Side-chain substitutions in a minibinder against a DUF1972 protein

The target was a DUF1972 domain-containing protein from Bacillota, possibly a single domain of it: MENIFIIGSKGIPANYGGFETFVDNLTERKKSENIKYHVSCLSDNENEFEYNNARCFNVRVPNIGSAKAILYDVLSLKKTIKYIKEN

The starting design was a 93-residue minibinder: QIPPGDPIYIILQDADGNIEIIQYIPQPGGGPPIVEPVKVEKVKSKDLRKELKEVLEKFPMPPKKFSPLEKFRRKLLFKLALKELKKLAKEKQ

Computed backbone of the complex, before any changes:
């Protein structure tokens, strides 16, 4: 199994155009069965779910104002690094 | 003439555990994607590269200019990812 990690979007399913719509389409169009997409999703919980056959991992970020987006990126990266170390 | 979009960054891991960060620069008109490796380790998988090339050619992200704050945020994420993945590669010796 080979892995593609996409972090820094708000996640999928997409609810607005742009980067999230691109990620939604990319995962929907995956051709190879030996490749797994991993998508970070901004959320109020830490659950994982599957959408478009992608592993979607929720990243909980408290509402801390303008730093929220940066914290989301840092935590999304930390979860990605953890997955890479364990797999 | 429509300029290329701002880059997005994608992290790859092949079956052998090699890790690479790539930079995808959306192109106007759906031309060939510009995907440039940013070196940590180089993934050896042709399947990963083929998957991305084929999907990005057929379903490209439209060129998008991020706001200055959003560009800074994504550049920072890339720099942090590069640092952490280089550290991980060194720990493998």
């Amino acid at each position: 199994m080979e892995n593609i990690f996409i972090i820094g979007s708000k996640g999928i399913p997409a609810n607005y155009g742009g980067f999230e719509t691109f990620v939604d389409n990319l995962t929907e169009r995956k051709k190879s069965e030996n490749i797994k997409y991993h998508v970070s999703c901004l959320s109020d919980n830490e659950n994982e779910f599957e959408y478009n056959n992608a592993r979607c991992f929720n990243v909980r970020v408290p509402n801390i104002g303008s730093a929220k987006a940066i914290l989301y990126d840092v935590l999304s990266l930390k979860k990605t690094i953890k997955y890479i170390k364990e797999n | 003439q429509i300029p290329p979009g701002d880059p997005i960054y994608i992290i790859l891991q092949d079956a052998d555990g090699n890790i690479e960060i790539i930079q995808y620069i959306p192109q106007p008109g759906g031309g060939p994607p510009i995907v440039e490796p940013v070196k940590v380790e180089k993934v050896k998988s042709k399947d990963l590269r083929k998957e991305l090339k084929e999907v990005l050619e057929k379903f490209p992200m439209p060129p998008k200019k991020f706001s200055p704050l959003e560009k800074f945020r994504r550049k920072l994420l890339f720099k942090l990812a590069l640092k952490e993945l280089k550290k991980l590669a060194k720990e493998k010796q």

The site comprised a target strand from Glu2 to Ile7 and neighbouring helices, with Phe19, Phe22 and Leu26 on one side and Asp73, Leu77, Ile81 and Ile84 on the other. The binder paired its first strand with the target's and laid a helix against each side. All structures and binding outcomes here were computed, not measured. Each round modified the best design so far, called the reference.

Round 1 combined D47T and L80Y. Binder Asp47, in the first helix, lay near the like-charged target Glu2, while binder Leu80, in the second, grazed target Val74 and Leu77. Carrying both, the binder was predicted to bind like the reference, and neither was kept. Thr47 removed the charge and Tyr80 made fuller contact with the same hydrophobic pair, without evident benefit.

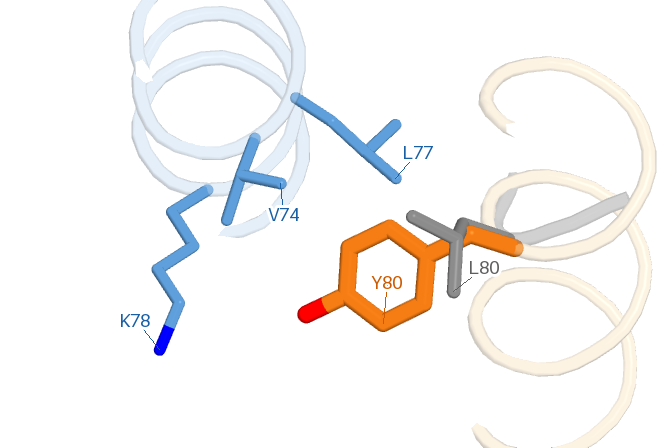
L80Y beside target Val74, Leu77 and Lys78, with the old side chain gray, the new one orange and target residues blue. Dashes in these pictures mark polar contacts in a single prediction; some don't hold up in repeat predictions, and the text doesn't count them.

Round 2 paired E51Y with R73N. Binder Glu51 touched target Lys30 and Ile35 and hydrogen-bonded to the backbone of Lys31 and Ser32. Binder Arg73, in the second helix, touched target Ala69, bonded to the Gly8 backbone and formed a salt bridge with Asp73. Put simply, modelled binding stayed about the same, and the pair was dropped. Tyr51 retained only target Ile35, and Asn73 met target Ile70. The contacts did not explain why the polar losses were tolerated.

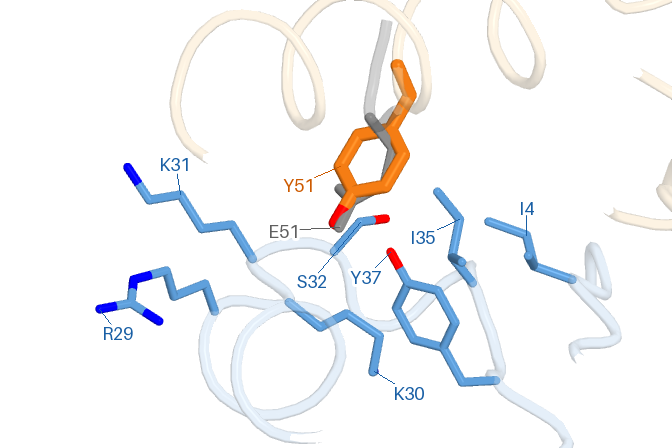
E51Y near target Lys30, Lys31, Ser32 and Ile35.

Round 3 tried D47N, near target Glu2, with L48I, where the leucine rested against target Glu2, Ile4 and Ile35. Predicted affinity was neither raised nor lowered, so the reference stood. Asn47 hydrogen-bonded to target Glu2 and Ser32 while Ile48 lost target Ile4, changes that may have cancelled.

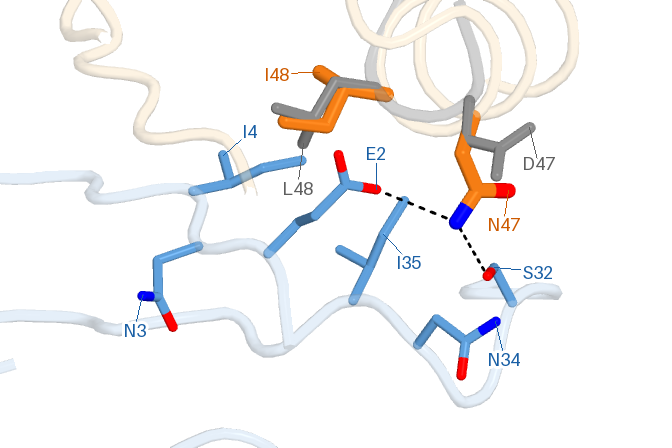
L48I and D47N with target Glu2, Ile4, Ser32 and Ile35.

Round 4 joined D47H, beside target Glu2, to L77R, replacing a second-helix leucine seated against target Ile7, Asp73 and Leu77. With these, the binder was predicted to bind far worse, and both were discarded. His47 made little contact, Arg77 formed a salt bridge with target Asp73, and the binder shifted. Placing charge in a largely hydrophobic seat was the likelier cause, though it was not tested alone.

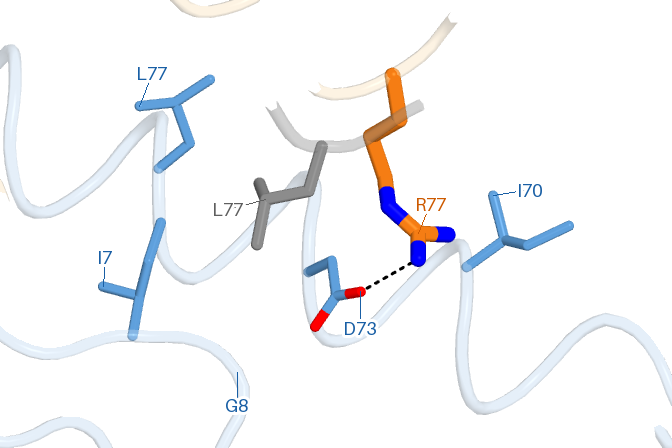
L77R among target Ile7, Asp73 and Leu77.

Round 5 made R73K, replacing the arginine that linked target Gly8 and Asp73. This made the modelled binder stick less tightly, and it was not kept. Lys73 touched target Ala69 and Ile70 but made neither polar link, suggesting that positive charge alone could not reproduce arginine's reach and bonding geometry.

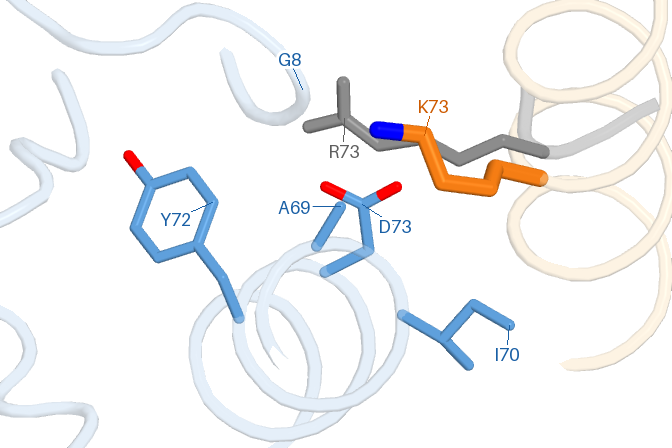
R73K with target Gly8, Ala69, Ile70 and Asp73.

Round 6 introduced E54T at a first-helix glutamate salt-bridged to target Lys31. Relative to the reference, which stayed in place, computed affinity was essentially unchanged. Thr54 had no lasting target contact, so the bridge probably contributed little.

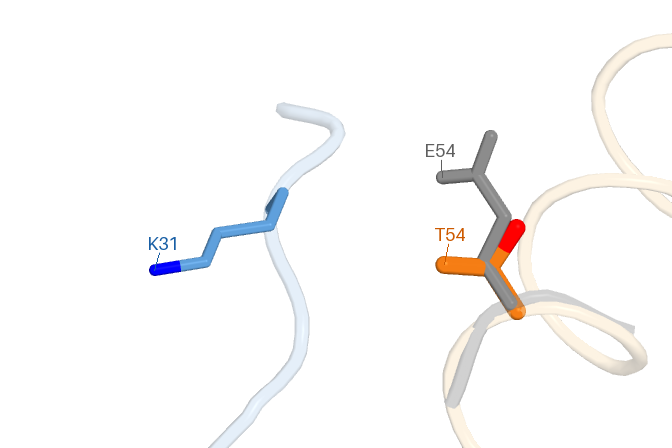
E54T beside target Lys31.

Round 7 tested D47S, again at the aspartate near target Glu2. Carrying serine, the binder was expected to bind like the reference and did not replace it. Ser47 only brushed that glutamate, implying that the original repulsion was mild.

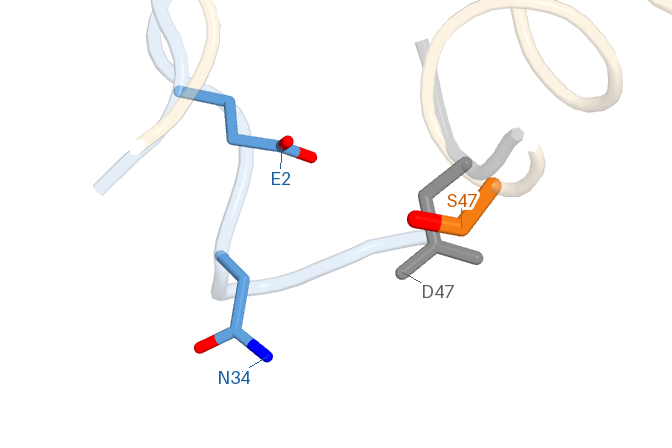
D47S near target Glu2 and Asn34.

Round 8 made F59W at a binder loop residue lying against target Arg29. The binder was predicted to hold much as before, and the substitution was set aside. Trp59 met the same arginine, its larger ring apparently finding nothing more to cover.

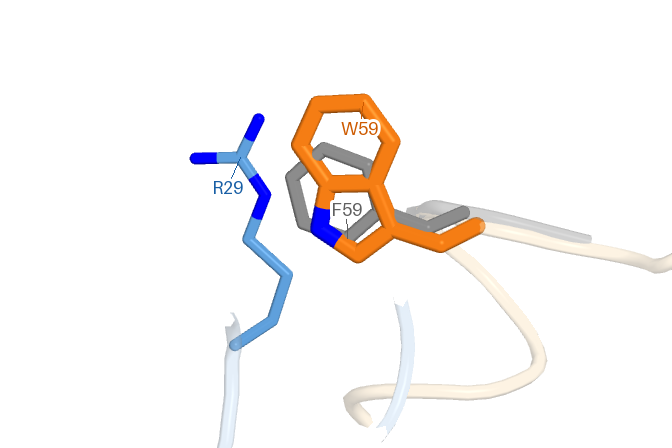
F59W beside target Arg29.

Round 9 combined I8M and R74V. Binder Ile8, in the first strand, touched target Phe19 and Phe22, while binder Arg74 touched target Phe19 and bonded to the Gly8 backbone. Predicted affinity was lowered, and neither was retained. Met8 contacted target Ile6 and Phe22, but Val74 had no persistent partner. Losing the arginine's contacts may have outweighed a new backbone bond between binder Tyr9 and target Ile7, although the substitutions were not separated.

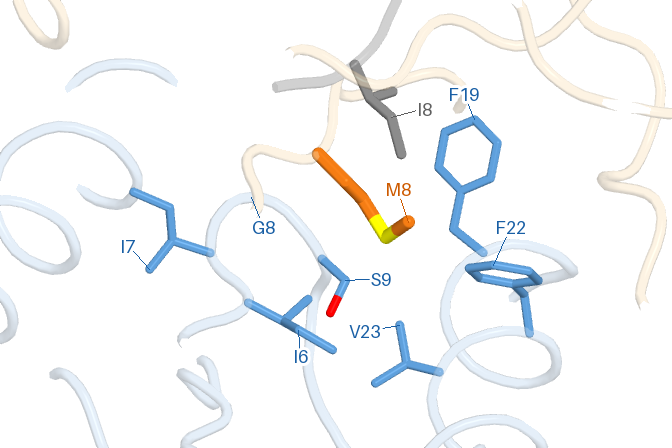
I8M near target Ile6, Phe19 and Phe22, with the old binder laid onto the new pose.

Round 10 returned to the aspartate near target Glu2 with D47V. With valine, the binder was predicted to match the reference, which stood. Val47 skimmed target Ser32 and Ile35, probably too lightly to gain from being hydrophobic.

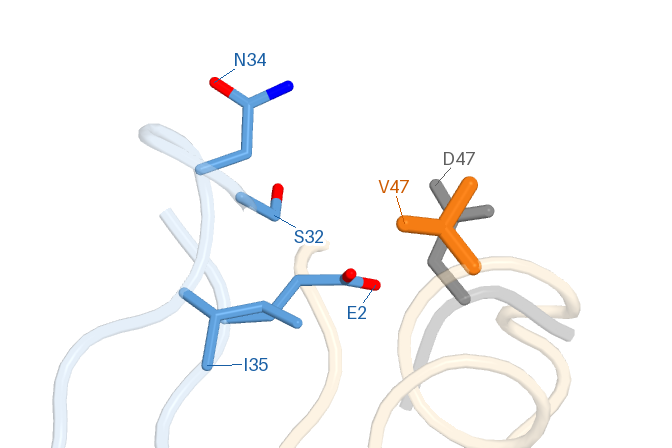
D47V with target Glu2, Ser32 and Ile35.

Round 11 applied R73P to the arginine bonded to target Gly8 and Asp73. In short, the modelled binder held far less tightly, and proline was rejected. Pro73 merely grazed target Ile70. Because asparagine had been tolerated alongside E51Y, distortion of the helix may have mattered beyond the lost bonds.

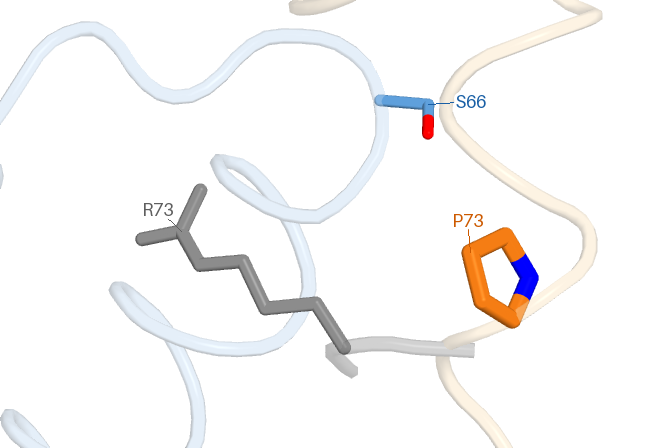
R73P and target Ser66, with the old binder laid onto the new pose.

Round 12 made A81S where the binder's second helix met target Leu77. Expected affinity neither rose nor fell appreciably, and alanine stayed. Ser81 preserved the contact, presumably because it was similarly small.

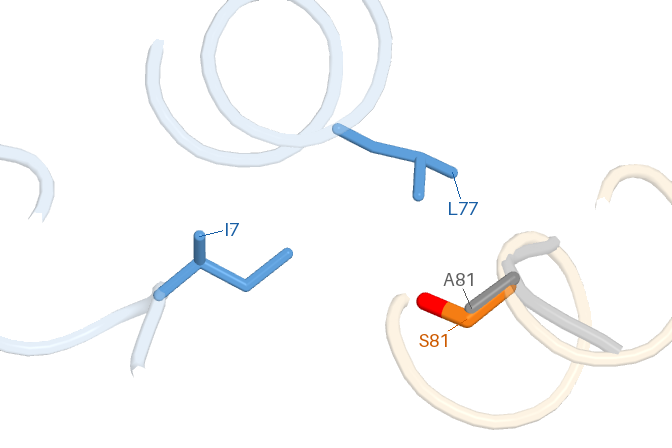
A81S beside target Ile7 and Leu77.

Round 13 paired P3N with E51N. Binder Pro3, in a loop, had no stable target contact, whereas Glu51 engaged target Lys30 to Ser32 and Ile35. Carrying both, the binder was predicted to bind far better and became the reference. Neither asparagine contacted the target consistently. Binder Leu80 gained contact with target Leu77, and binder Ala15 and Ser45 lost bonds to target Glu2. These changes did not explain the gain, and neither substitution could be credited alone.

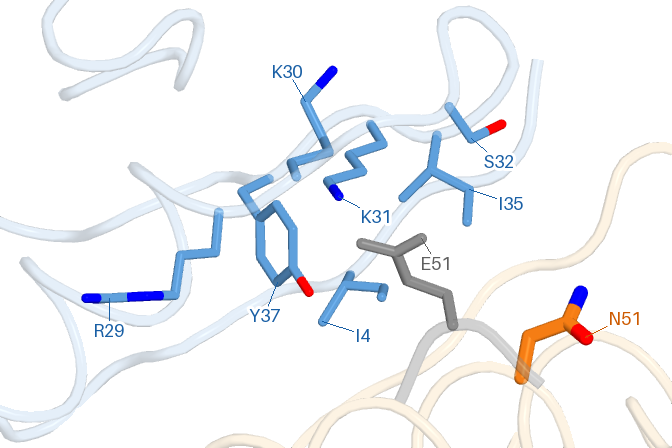
E51N near target Lys30, Lys31, Ser32 and Tyr37.

Round 14 combined M61F and L77W. Binder Met61, in a loop, lay against target Phe19 and Phe22, and binder Leu77 against target Ile7, Asp73 and Leu77. The pair made the modelled binder stick less tightly and was dropped. Both rings kept most of those contacts, but binder Arg73 and Arg74 lost their bonds to target Gly8, perhaps displaced by the added bulk.

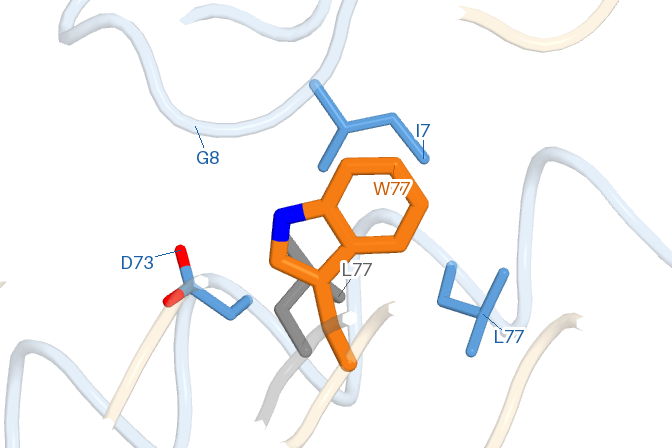
L77W among target Ile7, Gly8, Asp73 and Leu77.

Round 15 repeated R73K on the new reference, whose arginine still linked target Gly8 and Asp73. Computed affinity was greatly lowered, so arginine remained. Lys73 touched only target Ile70 and the binder moved, again suggesting that lysine was a poor stand-in.

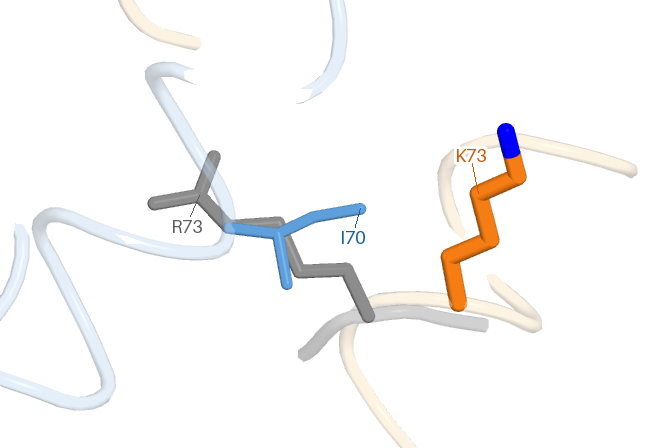
R73K and target Ile70, with the old binder laid onto the new pose.

Round 16 made M61L at the methionine spanning target Phe19 and Phe22. Carrying leucine, the binder was predicted to bind better and became the reference. Leu61 kept only target Phe22, and the binder repositioned, losing several first-strand contacts while its Ile2 reached target Asn3, Phe5 and Tyr83. The shorter, branched side chain may have helped by permitting this new seating.

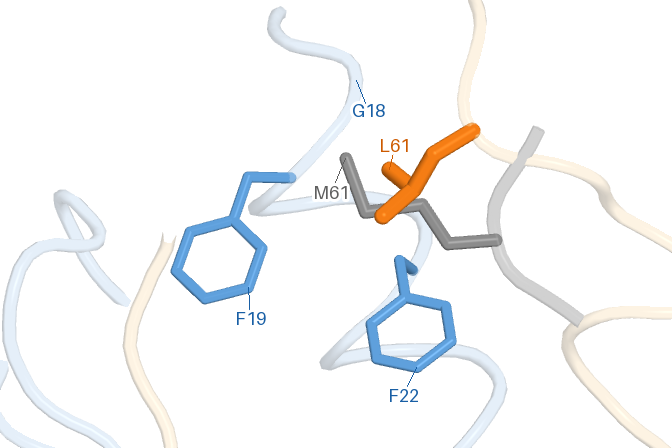
M61L beside target Gly18, Phe19 and Phe22.

The best design carried P3N, E51N and M61L, had a confidently modelled interface, and was predicted to bind far better than the start: QINPGDPIYIILQDADGNIEIIQYIPQPGGGPPIVEPVKVEKVKSKDLRKNLKEVLEKFPLPPKKFSPLEKFRRKLLFKLALKELKKLAKEKQ

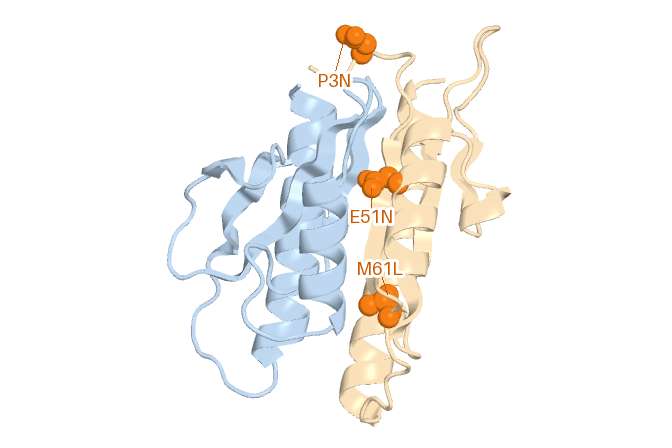
The whole final complex, with the target pale blue, the binder pale orange and side chains differing from the start as orange spheres.

The predictions favored a paired strand flanked by mostly aliphatic contacts. In the final, shifted register, binder Pro7, Tyr9 and Ile11 made backbone bonds along target Asn3, Phe5 and Ile7. Binder Leu52, Val55, Leu56 and Leu61 gathered around target Phe22, while binder Leu77, Ala81 and Leu88 covered target Ile7, Leu77 and Ile84, respectively.

Among binder side chains, the predictions favored arginine at 73 to reach target Gly8 and Asp73, leucine at 61 and 77, and asparagines together at 3 and 51, the latter ultimately bonding to target Tyr37 and the Leu26 backbone. Substitutions at binder positions 47, 48, 54, 59, 80 and 81 offered no predicted gain. The choices to avoid were lysine or proline at 73 and, on the less direct evidence of paired substitutions, arginine at 77, large aromatics at 61 and 77, and methionine at 8 with valine at 74.